Editing a minibinder against a putative Se/S carrier protein-like domain

The target was the putative Se/S carrier protein-like domain-containing protein from Eubacteriales, possibly just one domain of it.

Target sequence: MANSENLFVTFYTTAEAMATEEACKSRNIEGKLVPVPRVLSAGCGISWKGNSKDKDITEQALKEDDIEWEEIAIL

Starting binder sequence: GYYLRVRIIDEDGDIYDEFQLYDYEYSYYNVLYIRGHELYVKDGEYYSNDEKISKEDAIKLIYIFFPDYEVEIEELN

Folding the sequences together gives this model.
């Protein structure tokens, strides 16, 4: 049950994924880069896995750092 | 020559996988396939799915794709 509350962000490029990790780390947003879950579009093949509770602050971080992303999903 | 030699070691201490990345233009030996992801070296530059990336990011990708393993990486400059 708790694990169904994970936030995933997918990206078009590896650079976007790496930038997202830096953006989250600098803001103390918990998470890590993982391979994209099979149920989501692959994009660059790498996704950010965080907590669903952090959806809004994660999206804000992406916007503030001008990072494009493909999809945001809660799984 | 190779640019990276990678050993993936399971929890029992056994080698799960071992591979090398090296600069052989037009050689499929330059391509490492990880879960459909292509990581390779061409003309001294690292690439992920045809996107140029840093050596640091290439190494990081290897750790990302093998999160439950001990990863040993030998680097050559």
């Amino acid at each position: 049950m708790a694990n169904s509350e994970n936030l995933f962000v997918t990206f078009y490029t590896t650079a976007e994924a790496m930038a997202t990790e830096e953006a989250c780390k600098s803001r103390n947003i918990e998470g890590k880069l993982v391979p994209v879950p099979r149920v989501l579009s692959a994009g660059c093949g790498i996704s950010w896995k965080g907590n669903s509770k952090d959806k809004d602050i994660t999206e804000q971080a992406l916007k503030e750092d001008d990072i494009e992303w493909e999809e945001i999903a809660i799984l | 020559g190779y640019y990276l030699r990678v050993r993936i070691i399971d929890e029992d201490g056994d080698i799960y996988d071992e591979f090398q990345l090296y600069d052989y233009e037009y050689s499929y030996y330059n391509v490492l396939y990880i879960r459909g992801h292509e990581l390779y070296v061409k003309d001294g530059e690292y690439y992920s799915n045809d996107e140029k990336i840093s050596k640091e990011d290439a190494i990081k990708l290897i750790y990302i794709f093998f999160p439950d393993y001990e990863v040993e990486i030998e680097e050559l400059n």

All structures and effects on binding described here were predicted by computer, and none was measured.

The first candidate made the binder edits E51→Q, L61→I and F65→Y. E51, in a loop, lay against target T13 and T14, hydrogen bonding to T14 and to the backbone of T14 and A15. In the second helix, L61 touched target T14, M18 and I46, and F65 touched P35 and I46. The candidate was expected to be a weaker binder than the starting design, which remained the incumbent, the best design so far. It could not be placed reliably on the target, so its contacts were unknown.

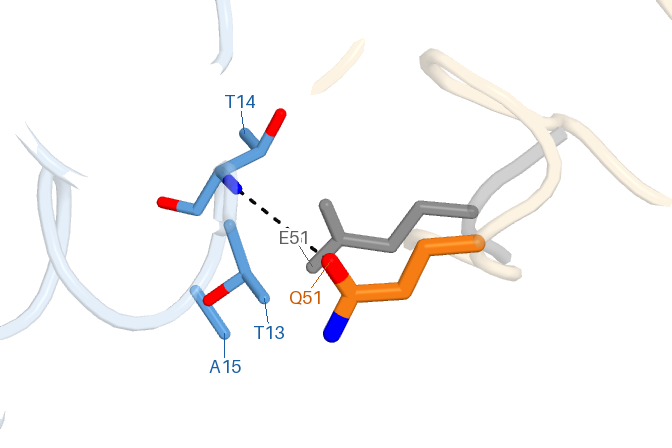
E51→Q near target T13, T14 and A15, with the old side chain gray, the new one orange and target residues blue. Throughout, dashed lines are the polar contacts of just the one model drawn; the text follows the consensus of the predictions, so the two can differ.

The next candidate combined E51→T and F65→Y with K60→E. K60, in the second helix, rested on target M18 and formed a salt bridge with E21. These edits were predicted to weaken binding greatly. No dependable pose emerged, but a glutamate facing E21 would plausibly turn attraction into repulsion.

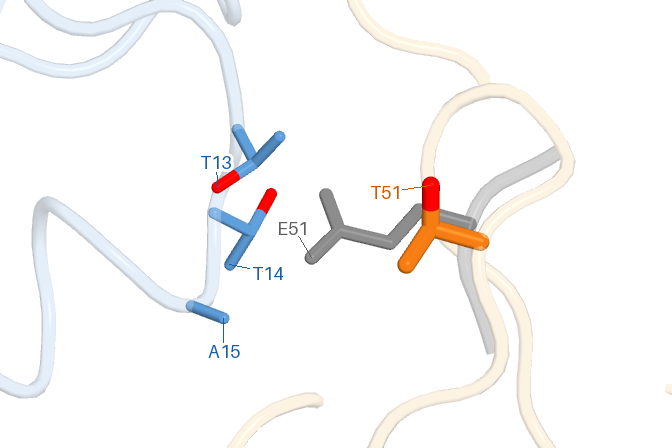
E51→T, overlaid on the incumbent's pose, near target T13, T14 and A15.

I53→E, K60→W and F65→I followed. I53 was a loop residue touching target T14, while K60 paired with E21 and F65 covered P35 and I46. A much weaker binder was expected, and its placement was uncertain. Putting a charge in place of a nonpolar contact, losing the salt bridge and removing the aromatic ring could each have contributed.

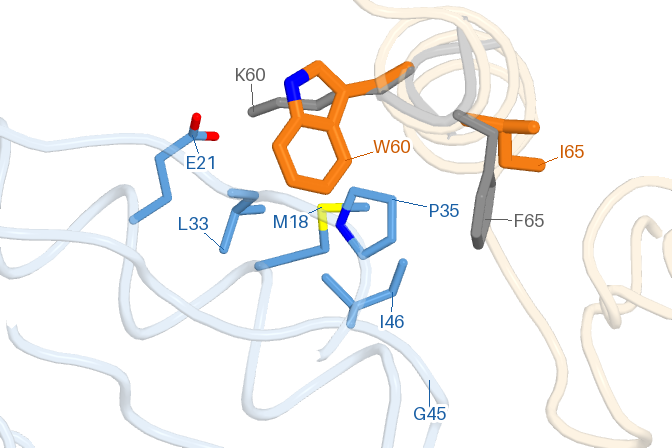
K60→W and F65→I, overlaid on the incumbent's pose, with target M18, E21, L33, P35, G45 and I46.

Another candidate carried R35→V, E51→I and F65→T. R35, in the binder's first helix, only grazed target P35, whereas E51 and F65 made the firmer contacts already described. The set was expected to reduce affinity. The pose was unresolved, though isoleucine cannot make glutamate's side-chain hydrogen bonds, and threonine offers far less nonpolar surface than phenylalanine.

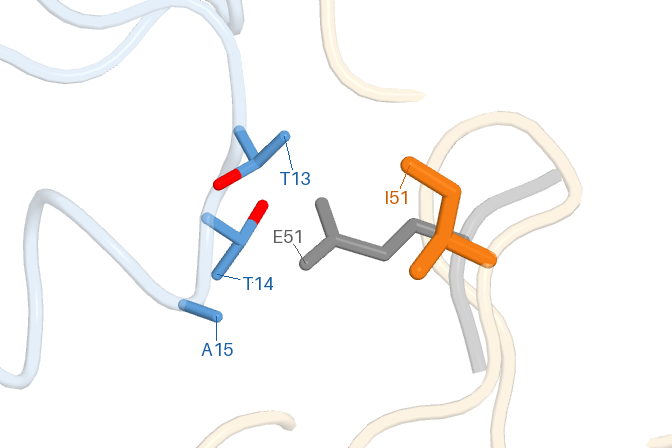
E51→I, overlaid on the incumbent's pose, beside target T13, T14 and A15.

H37→N and I53→Y altered loop residues. H37 had hydrogen bonded to the backbone of target C44, and I53 had leaned on T14. Binding was predicted to weaken. Without a trustworthy pose, the shorter reach of asparagine and the bulk of tyrosine were only possible explanations.

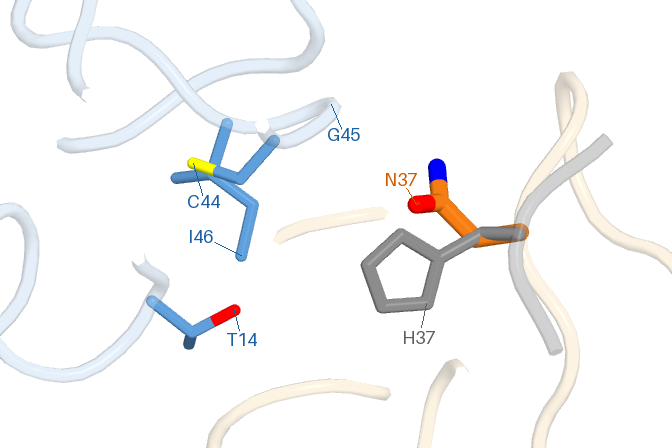
H37→N with target T14, C44, G45 and I46.

R35→Q and F66→Y changed a binder residue that brushed target P35 and a loop residue with no lasting target contact. This pair was expected to enhance affinity, and the candidate became the incumbent. Q35 still only brushed P35, and Y66 made no stable contact, so the contacts did not explain the gain.

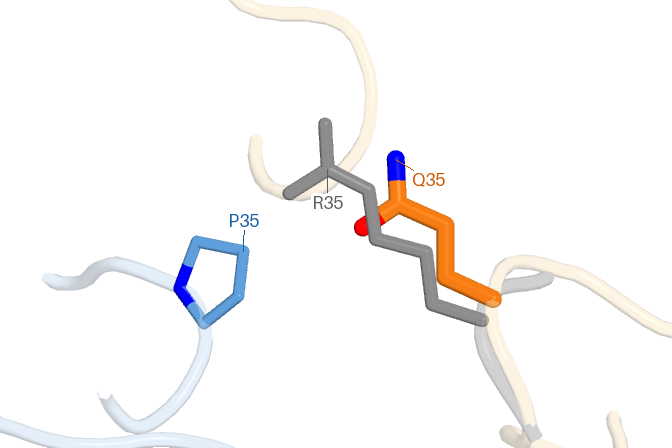
R35→Q beside target P35.

On that background came E51→A and D57→E. E51 held the target's T13 to A15 stretch, and D57, in the second helix, lay against M18. The prediction was for far weaker binding. The complex was poorly defined, but alanine would give up the side-chain hydrogen bonds, and glutamate would keep a charge beside the nonpolar M18.

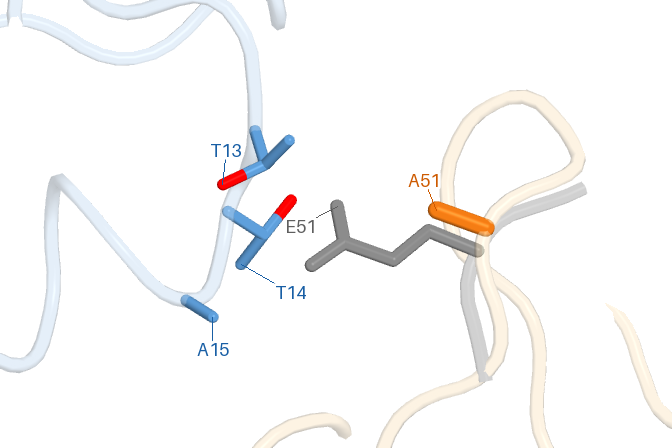
E51→A near target T13, T14 and A15.

E51→S and K60→Y replaced the binder's partners for the target's A15 backbone and E21 side chain. Together they were expected to reduce affinity sharply. No reliable arrangement was found. Serine can hydrogen bond, but it may have been too short to stand in for glutamate.

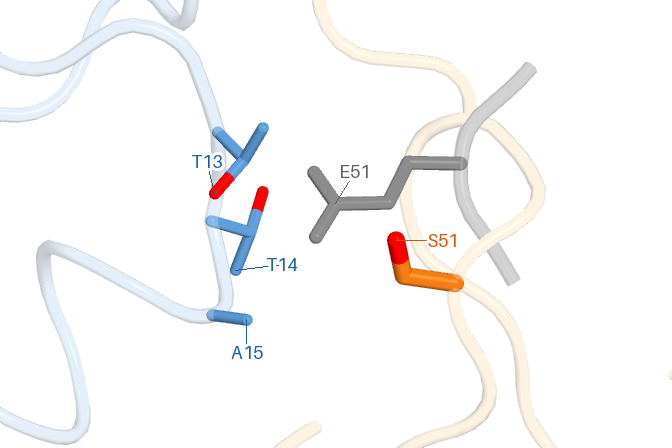
E51→S near target T13, T14 and A15.

K60→Y, again removing the lysine paired with target E21, was then joined by N49→T, at a loop residue in marginal contact with C44. This candidate was expected to be a weaker binder, also with an uncertain pose. The predicted loss was smaller than when K60→Y accompanied E51→S, suggesting that E51→S cost more than N49→T.

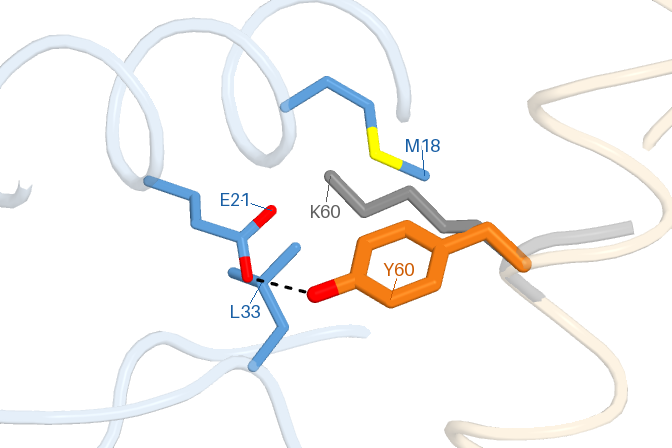
K60→Y with target M18, E21 and L33.

The next edits were E51→Y, L61→F and I64→K. Besides the polar contacts of E51 and the packing of L61 on target T14, M18 and I46, they involved I64, a second-helix residue lying on L33 and V34. They were predicted to weaken binding substantially. The model gave no firm placement, but larger rings could have crowded the interface, and lysine would suit those nonpolar target residues poorly.

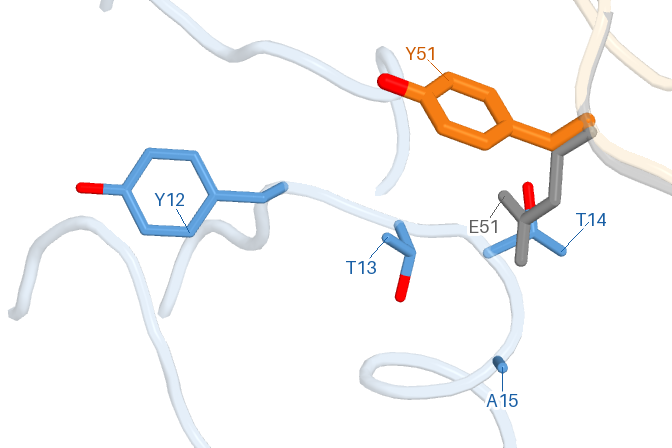
E51→Y, overlaid on the incumbent's pose, with target Y12, T13, T14 and A15.

H37→Y, D50→A and L61→A were tried together. H37 bonded to the backbone of target C44, D50 sat in a loop without persistent contact, and L61 touched T14, M18 and I46. The candidate was expected to be a stronger binder and took over as incumbent. Y37 gave up the C44 bond, instead hydrogen bonding to T14 and resting on I46. A61 only skimmed M18 and I46, and A50 made no lasting contact. Binder I64 gained contact with I46, while S48 and E51 lost hydrogen bonds to T14, although E51 kept those to the target backbone. Shrinking residue 61 may have made room for the tyrosine, but no edit could be credited alone.

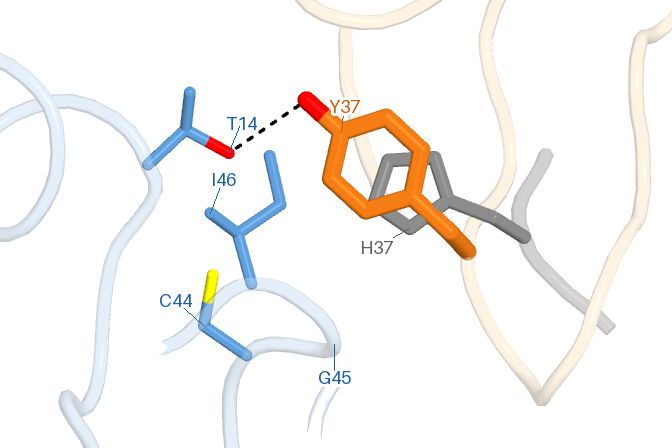
H37→Y with target T14, C44, G45 and I46.

I53→L and K60→M then changed the binder's isoleucine on target T14 and its lysine on M18 and E21. Affinity was expected to fall steeply, and the pose was indeterminate. Methionine resembles lysine in length but lacks its polar tip, so it may have left E21 without a partner.

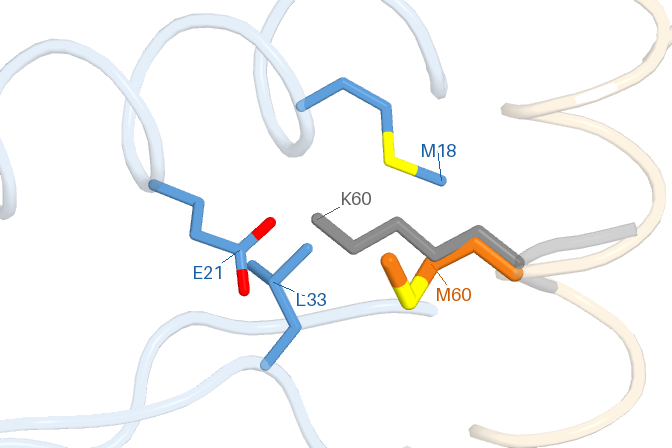
K60→M with target M18, E21 and L33.

Y37→F, E51→Y and D57→W came next. Y37 engaged target T14 and I46, E51 the T13 to A15 stretch, and D57 the side of M18. The candidate was expected to be a far weaker binder. With no credible pose, the missing hydroxyl for T14 could not be separated from the loss of glutamate or the bulk of tryptophan.

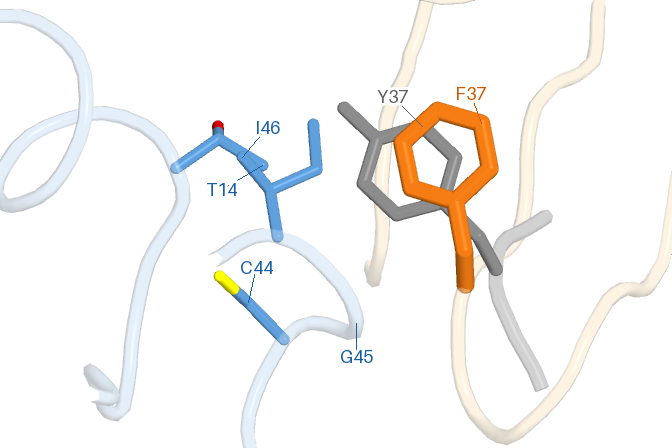
Y37→F with target T14, C44, G45 and I46.

E51→G and D57→N removed the acidic side chains at the target's T14 and A15 backbone and at M18. This was predicted to weaken binding greatly. G51 had no sustained target contact, while N57 still touched M18 and binder A50 newly met C44. Since the M18 contact survived, losing the hold of E51 was the likelier cause.

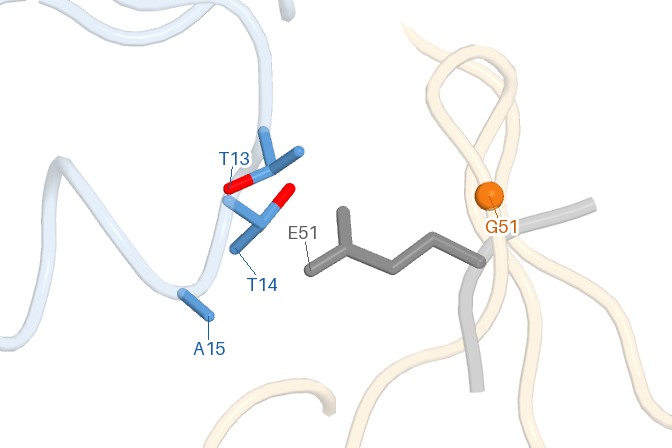
E51→G near target T13, T14 and A15.

D57→M and K60→H edited helix residues that both touched target M18, with K60 also forming the salt bridge to E21. The pair was expected to enhance affinity and was carried into a new incumbent. M57 spread across T14, A15 and M18, while binder I53 lost its contact with T14. H60 stayed on M18 and hydrogen bonded to E21. Flexible, nonpolar methionine probably suited this patch better than aspartate, and histidine apparently kept E21 satisfied, though neither edit was tested alone.

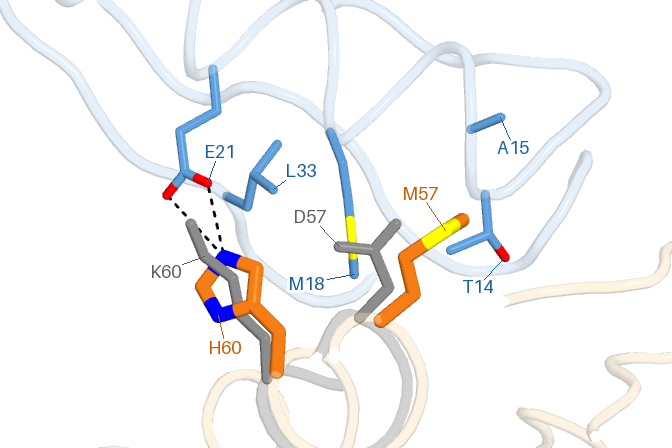
K60→H and D57→M with target T14, A15, M18, E21 and L33.

I64→V and F65→Y made modest changes where I64 covered target L33, V34 and I46, and F65 covered P35 and I46. Weaker binding was predicted. V64 kept the same partners, and Y65 kept its own and added G45. Binder Y37, however, left T14 and I46 to lie on C44 and G45 and hydrogen bond to the backbone of A42. That displacement, or valine's smaller surface, may have outweighed the new contacts.

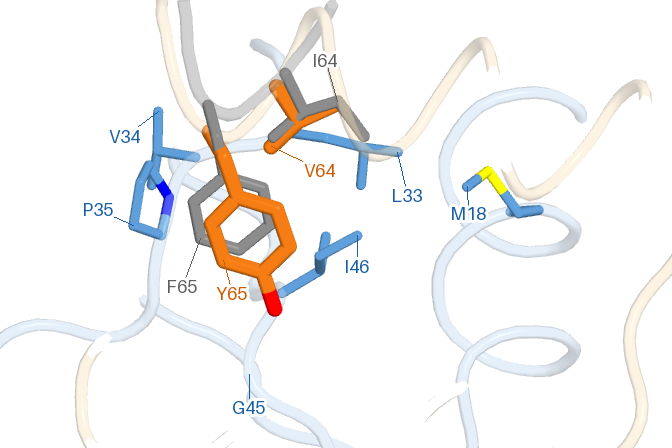
I64→V and F65→Y with target M18, L33, V34, P35, G45 and I46.

L4→A, I34→K and Y63→E fell in the binder's first strand, first helix and second helix, respectively, where none of the old residues touched the target consistently. The edits were predicted to strengthen binding, and the candidate replaced the incumbent. The new residues made no lasting contact either, leaving the gain unexplained by contacts.

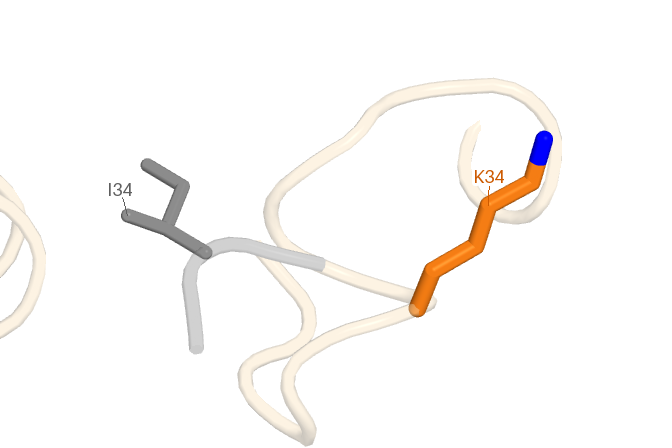
I34→K, with the earlier binder overlaid on the new pose and no target residue near enough to draw.

That candidate was the best overall. It carried L4→A, I34→K, R35→Q, H37→Y, D50→A, D57→M, K60→H, L61→A, Y63→E and F66→Y. It had a confidently modelled interface and was expected to be a much stronger binder than the starting design.

Final binder sequence: GYYARVRIIDEDGDIYDEFQLYDYEYSYYNVLYKQGYELYVKDGEYYSNAEKISKEMAIHAIEIFYPDYEVEIEELN

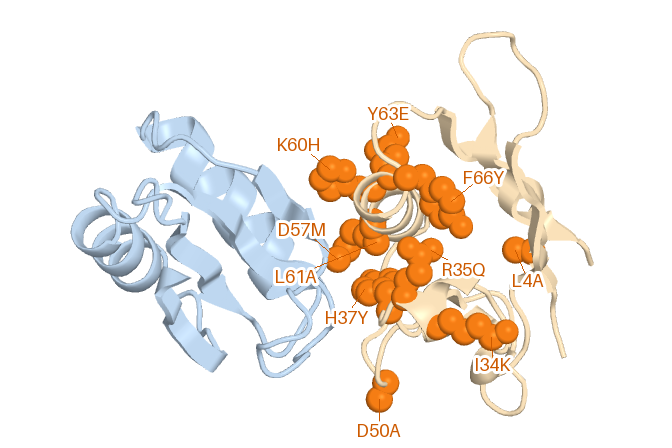
The final complex, with the target pale blue, the binder pale orange and side chains that differ from the start as orange spheres.

Against this target, the predictions favored nonpolar packing held in place by well-placed hydrogen bonds. Glutamate at binder position 51 engaged the backbone of target T14 and A15, and every candidate that replaced it was predicted to bind more weakly, though always with other edits present. Tyrosine at 37 supplied a hydroxyl for T14 and a ring for I46, alongside a small alanine at 61. Methionine at 57 covered T14, A15 and M18, and histidine at 60 touched M18 while offering E21 a hydrogen bond. Isoleucine at 64 and phenylalanine at 65 between them covered target L33, V34, P35 and I46.

The predictions argued against replacing binder E51, I53 or F65, shrinking or charging I64, putting an acidic, purely nonpolar or large aromatic side chain at 60, and adding bulk at 61. Because edits always came in groups, these preferences applied most securely to the combinations tried.